# Reading the interface of a gamma-glutamylcyclotransferase minibinder

The surface covered by this binder combines a strand edge, a neighboring loop and parts of short helices. It belongs to the target, a gamma-glutamylcyclotransferase from Gammaproteobacteria.

Target sequence: MQWYFAYGSNMNLARMQARGMTVLEALPGHLPGYSLCFNKRAADRSPGRAYANIRHQREGRVEGVLYRLADAGEIAKLDHFEGTPIYYSRECLPIVAAHGVQPAWVYIANPVFREEGLLPSADYLAHLLAGRELLSEDYWSTLSAWPVHPD

Starting binder, 93 residues: MKVFESLEEAKEYLDELIDSLNLVPDPDDKELKEKLRKAEYELLAEAEEKGYEVQRSIAVPAKDKDGNLVALLFVIGYNEETGKAVVLIKEVK

Modelled complex:
């Protein structure tokens, strides 16, 4: 599978390119039945710090960037940066895009790294905000107002 | 390998199994983490060779009943033509 849905820091295309990812297309996409959260605990146990995750929520909707990668093997490059399969796992989920429903890889935080009551750093959130041109105005506004860790 | 009549049944089985495990939050074992990455790619290839499209891959560090660290790797595969799914399991130590 050469499709990848980014809802976190990889919505920043410059970050994807810096990680050596060959991206053929970047499209708006969304995932119904999930909501965005920041409950993935930092592996170094930084207090109060969190990274993006998604969780089931029947009325929820997660927006993000749907990437078409160079080939089916390209996703393996991201596994290294995501700490897969230990920190994040990959799941194939139906992403809604303008061309229809597109199955794509999605990274989801493993249960042992989930913790409630955490906040993202402002620097981390800025990577999500870099996806602005592919997000709806309302969704981007919600991200822009998201609480950040005081450090 | 366990075979299921639907992808939803396979997903429910895996979620229930993980919920029953005594999870280890961070094994702090670099060598085990590298073994898990290699084992993941081998298990993904096994699913594809058996005619299943991989739907999920997850590693779960846990303790057995004796308190020993084990790492369980799970892969869910799906065959669209038959509508059947599988859960492949590998223990890594």
């Amino acid at each position: 599978m050469q499709w990848y849905f980014a809802y976190g820091s990889n919505m920043n295309l410059a970050r994807m390119q810096a990680r050596g990812m060959t991206v053929l297309e970047a499209l708006p996409g969304h995932l119904p039945g999930y909501s965005l959260c920041f409950n993935k605990r930092a592996a170094d146990r930084s207090p109060g710090r969190a990274y993006a995750n998604i969780r089931h929520q029947r009325e929820g909707r997660v927006e993000g960037v749907l990437y078409r990668l160079a080939d089916a093997g390209e996703i393996a490059k991201l596994d290294h940066f995501e700490g897969t399969p230990i920190y994040y796992s990959r799941e194939c989920l139906p992403i809604v895009a303008a061309h229809g429903v597109q199955p794509a890889w999605v990274y989801i935080a493993n249960p042992v790294f989930r913790e409630e009551g955490l906040l993202p750093s402002a620097d981390y959130l800025a990577h999500l905000l870099a996806g602005r041109e592919l997000l709806s105005e309302d969704y981007w506004s919600t991200l822009s107002a998201w609480p950040v860790h005081p450090d | 390998m366990k075979v299921f009549e639907s992808l939803e049944e396979a997903k429910e089985y895996l979620d229930e199994l993980i919920d029953s495990l005594n999870l280890v939050p961070d094994p702090d074992d670099k060598e085990l983490k590298e073994k898990l990455r290699k084992a993941e790619y081998e298990l993904l290839a096994e699913a594809e060779e058996k005619g299943y499209e991989v739907q999920r891959s997850i590693a779960v560090p846990a303790k057995d009943k004796d308190g020993n660290l084990v790492a369980l790797l799970f892969v869910i595969g799906y065959n669209e033509e038959t509508g059947k799914a599988v859960v492949l399991i590998k223990e890594v130590k």

The binder lays its second strand along target S89 to C92 and rests its second helix on target P85 and I86. All structures and changes in binding here are computed, and none has been checked by measurement. Each design is built from, and compared with, the best so far, called the working design. Mutations are always in the binder.

## Design 1: E40->D and I58->K

Helix residue E40 rests on target P85, near the like charge of D79, while strand residue I58 lies against target S89 and N110. Is binding lost with E40->D and I58->K?

Yes, predicted binding declines, and the starting binder stays. No reliable docked arrangement emerges. Aspartate keeps the negative charge and lysine adds a charge at a packing site, so either could be responsible.

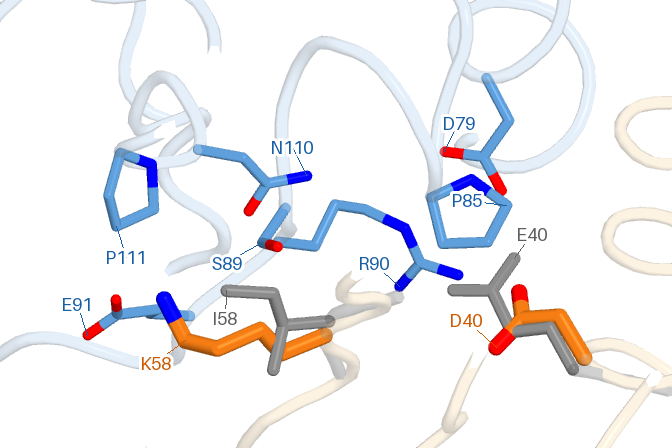
E40->D and I58->K near target D79, P85, S89 and N110, with old side chains gray, new ones orange and target residues blue. Dashes in these pictures mark polar contacts in a single prediction; a bond that most other predictions lack is treated as absent in the text.

## Design 2: V24->L

Loop residue V24 only grazes target V112. Could you tell me whether V24->L improves affinity?

No, predicted affinity is steady, and valine stays. Leucine also just brushes V112, so its extra carbon probably finds little to cover. Small gains elsewhere, including a hydrogen bond from binder D26 to target Y87, bring no clear benefit.

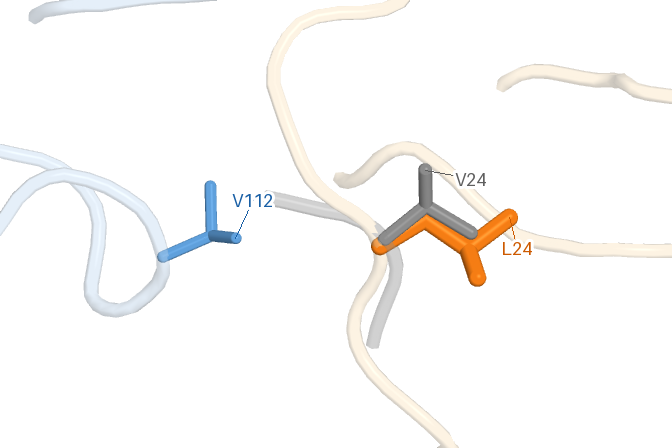
V24->L beside target V112.

## Design 3: I58->L and A59->E

I58 contacts target S89 and N110. Its strand neighbor A59 nestles against target P85 and makes backbone hydrogen bonds to P85 and N110. What do you predict I58->L and A59->E do to target engagement?

Probably much weaker engagement, so both are dropped. The complex cannot be modelled with confidence. A charged glutamate in alanine's snug site is a plausible cause, though leucine's different branching may contribute.

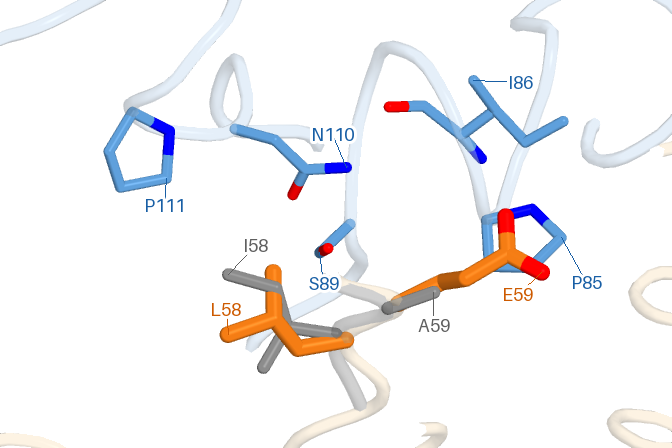
I58->L and A59->E near target P85, I86, S89 and N110.

## Design 4: L44->F

L44, in the second helix, makes only glancing contact with target R90. Is L44->F harmful or helpful?

Helpful, by prediction, and F44 joins the working design. The ring itself hardly reaches R90, but binder K33 now packs against target Y87, L36 meets target P85, and Y41 hydrogen-bonds to target R90. The larger side chain may act indirectly, by adjusting how the helix sits.

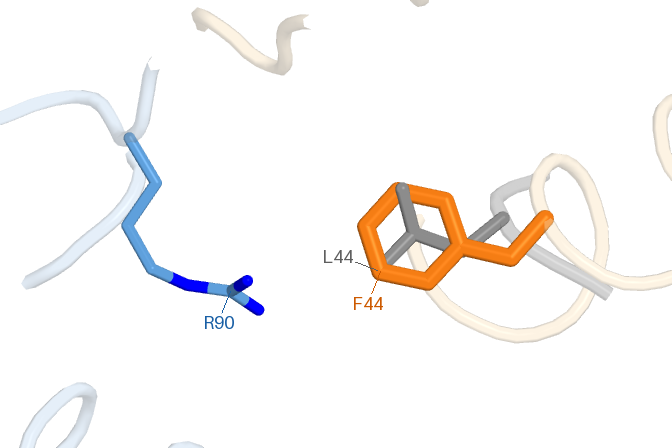
L44->F beside target R90.

## Design 5: K11->I and V54->L

K11, in the first helix, forms a salt bridge with target E91, and strand residue V54 leans on target W105. Pick the word for binding with K11->I and V54->L: stronger or weaker?

Weaker, and by a wide margin in the prediction, so neither is kept. No dependable binding arrangement is found. Isoleucine cannot form the salt bridge, and leucine may fit poorly against W105, but this pair cannot separate the effects.

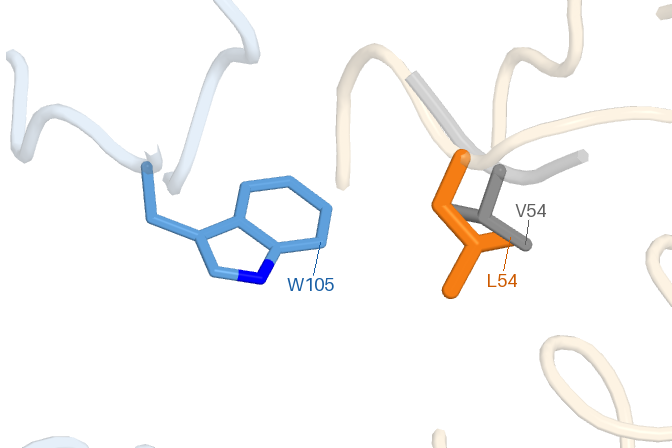
V54->L beside target W105.

## Design 6: E40->Y and Q55->G

E40 sits against target P85 and close to D79, while Q55 pairs its backbone with target C92. Is binding lost with E40->Y and Q55->G?

Yes, computed binding declines, and both are discarded. Tyrosine covers target T84 and P85 and hydrogen-bonds to R90, and glycine keeps the backbone pairing. However, the three contacts gained with F44 disappear. The bulky ring may displace the helix, or glycine may loosen the strand.

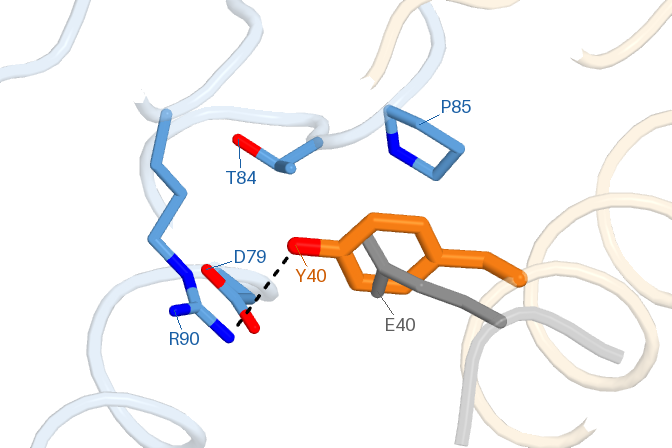
E40->Y among target D79, T84, P85 and R90.

## Design 7: P61->I and A62->P

P61 and A62 lie in the loop after the second strand, with no persistent target contact. Would you tell me whether P61->I and A62->P improve affinity?

Yes, modelled affinity improves, and both are carried forward. Neither new residue holds a lasting contact here, and binder L36 loses touch with target P85, so contacts do not explain the gain. Moving the proline may favor a more suitable loop shape.

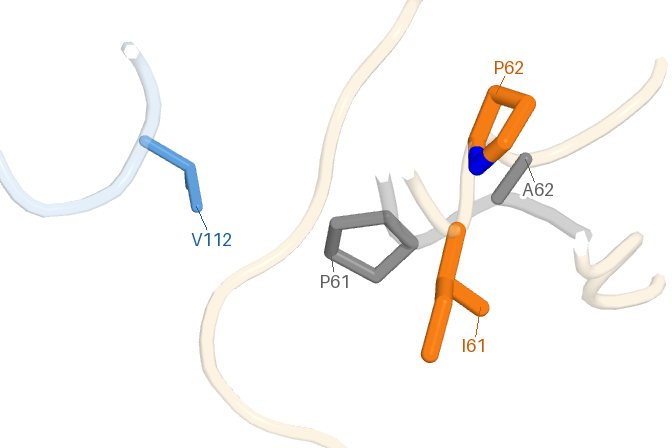
P61->I and A62->P, with target V112.

## Design 8: K11->N

K11 still pairs its charge with target E91. What consequence do you predict from K11->N?

Probably no change in engagement, so lysine stays. Asparagine makes no regular target contact, which suggests the salt bridge is dispensable, as solvent-exposed ones often are. Its loss alone is therefore unlikely to explain design 5.

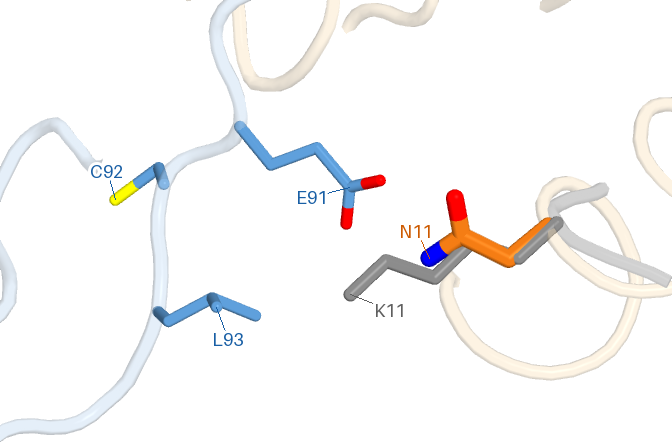
K11->N near target E91, C92 and L93.

## Design 9: K33->I and E40->M

In the second helix, K33 lies on target I86 and hydrogen-bonds to Y87. E40 remains against target P85, near D79. Are K33->I and E40->M harmful or helpful?

Helpful, the prediction suggests, and both enter the working design. Isoleucine packs against I86 and Y87, and methionine against T84 and P85. Binder P27, L36 and R37 also gain contacts with target I86, P85 and D79, respectively. Covering this largely nonpolar loop and removing the charge repulsion may both help, though neither mutation is tested alone.

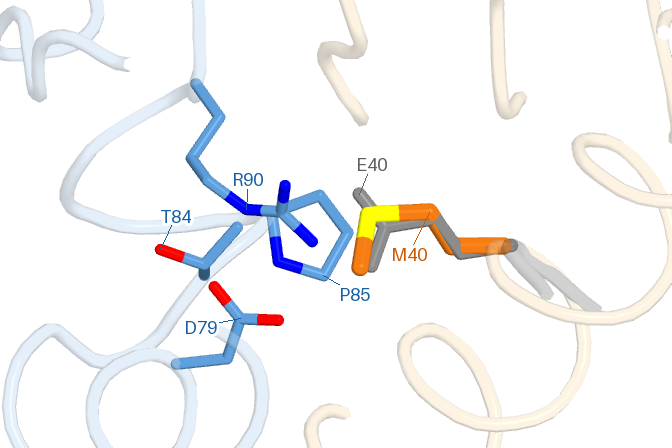
E40->M among target D79, T84, P85 and R90.

## Design 10: Y41->H

Helix residue Y41 rests on target A76 and hydrogen-bonds to D79. Which word fits binding with Y41->H: stronger or weaker?

Weaker, as computed, so tyrosine stays. Histidine only skims target A76, D79 and R90. It is probably too short to supply the packing and hydrogen bond that tyrosine's ring and hydroxyl provide.

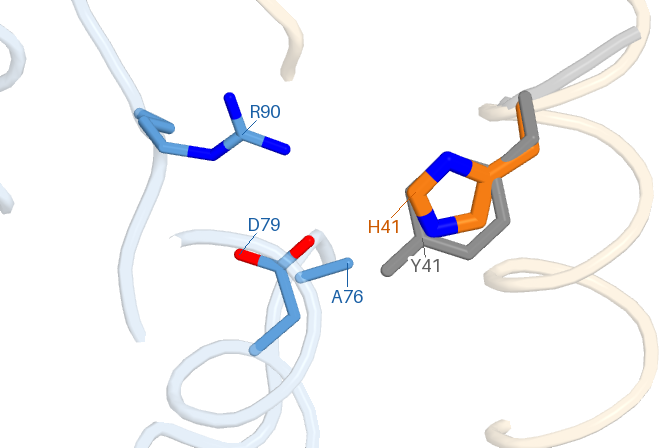
Y41->H near target A76, D79 and R90.

## Design 11: S57->G and L69->P

Strand residue S57 makes backbone hydrogen bonds with target S89 and R90, while loop residue L69 has no stable target contact. Is binding lost with S57->G and L69->P?

No, predicted binding is gained, and both are kept. Glycine retains only the R90 pairing, and proline stays off the target. Elsewhere, binder D26 trades contacts with target Y87 and F113 for a salt bridge to R41. Binder P25 gains a backbone hydrogen bond to R41, and P27 meets target V112. Either mutation might allow this resettling.

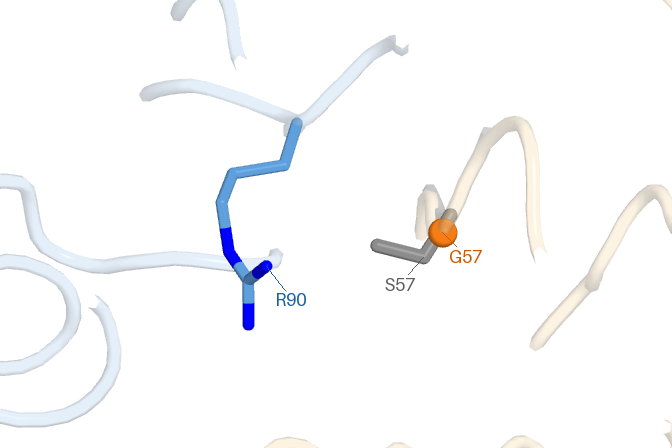
S57->G beside target R90.

## Design 12: K11->S and L73->F

K11 bridges to target E91, and L73, in the third strand, touches target P85. Can you tell me whether K11->S and L73->F improve affinity?

No, predicted affinity drops, and neither is retained. Serine loses the bridge. Phenylalanine still touches P85, but binder M40 loses its packing there, and A59 loses its P85 backbone bond and its contact with target I86. Since K11->N was tolerated, crowding by the ring seems the likelier cause.

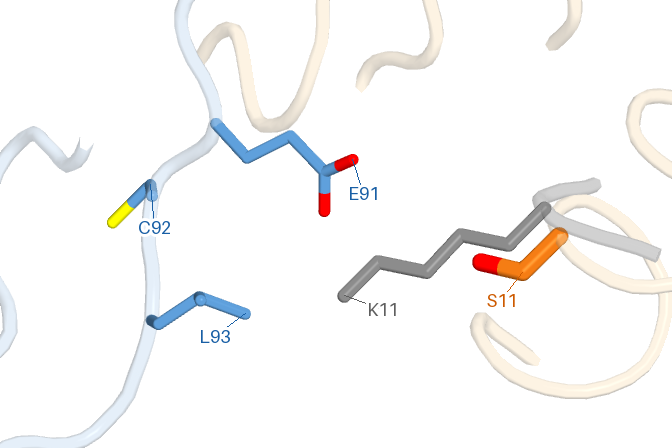
K11->S near target E91, C92 and L93.

## Design 13: M40->H and A59->L

M40 covers target T84 and P85. A59 fits against target P85 and I86, with backbone bonds to P85 and N110. What do you expect M40->H and A59->L to do to engagement?

Probably far weaker engagement, so the working design is unchanged. Histidine keeps only P85. Leucine retains its packing and the N110 bond but loses the P85 backbone bond, and binder P25 and P27 lose target contacts. Both replacements for A59 accompany large predicted losses, suggesting limited room, although each comes with another mutation.

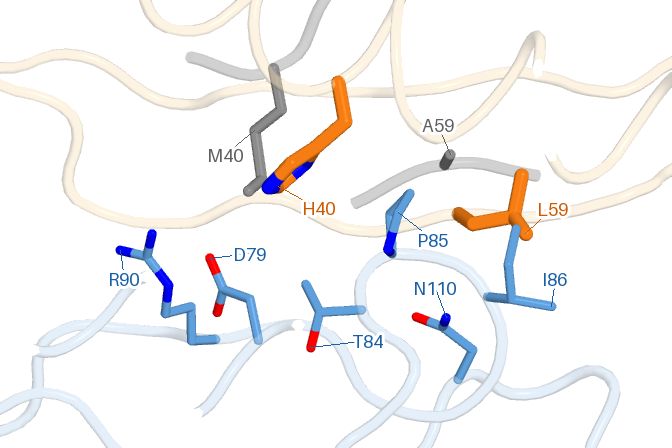
M40->H and A59->L around target T84, P85, I86 and N110.

## Design 14: L23->V and V24->I

Loop residue L23 lies against target V112, which V24 just brushes. Are L23->V and V24->I harmful or helpful?

Harmful, according to the prediction, and both are set aside. Those contacts persist, and binder D26 gains one with target F113. However, D26 loses its salt bridges to target R41 and R45, and binder P27 leaves V112. The altered side chains may shift the loop out of position.

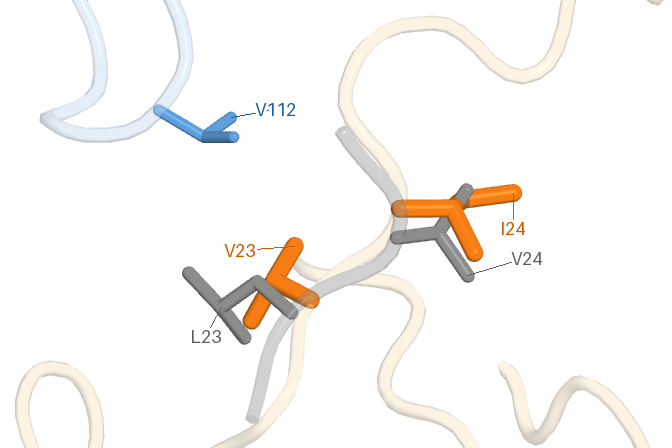
L23->V and V24->I beside target V112.

## Design 15: K11->R and L36->Y

K11 pairs with target E91, and helix residue L36 covers target P85 and I86. Choose the word for binding with K11->R and L36->Y: stronger or weaker?

Neither; predicted binding is about equal, so both are left out. Arginine keeps the salt bridge and adds a hydrogen bond to the backbone of target C92. Tyrosine covers the same residues as leucine, but binder P27, A59 and I61 lose contact with I86. Gains and losses may cancel.

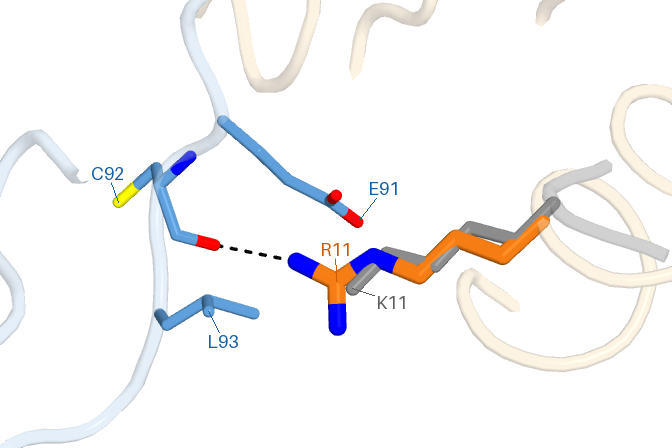
K11->R near target E91, C92 and L93.

## What this target wants from a binder

The best is design 11, predicted to bind far better than the start, with a confidently modelled interface. It carries K33->I, E40->M, L44->F, S57->G, P61->I, A62->P and L69->P.

Final binder: MKVFESLEEAKEYLDELIDSLNLVPDPDDKELIEKLRKAMYELFAEAEEKGYEVQRGIAVIPKDKDGNPVALLFVIGYNEETGKAVVLIKEVK

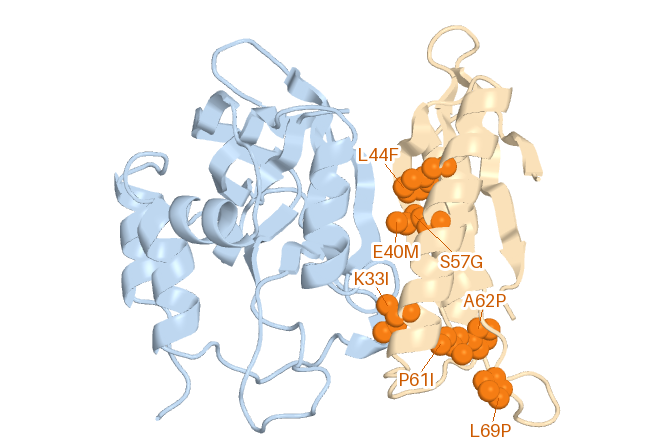
The final complex, with the target pale blue, the binder pale orange and side chains that differ from the start as orange spheres.

The predictions favor nonpolar cover for target T84 to Y87, supplied by binder P27, I33, L36, M40 and L73. Beside it, binder Q55, G57 and A59 pair their backbones with target C92, R90 and P85, with V54 and I58 packing alongside.

The favored polar contacts are a long hydrogen-bonding side chain at binder 41, tyrosine here, reaching target D79, and an acid at binder 26 facing target R41 and R45. Binder 11 appears tolerant despite its salt bridge. F44 and the changes at 61, 62 and 69 accompany predicted gains with little direct contact, so shape seems to matter too.

The predictions argue against shortening Y41 to histidine. More tentatively, because the evidence comes from paired mutations, they favor avoiding an acid at binder 40, extra bulk at 59 or 73, and changes to L23, V54 or I58.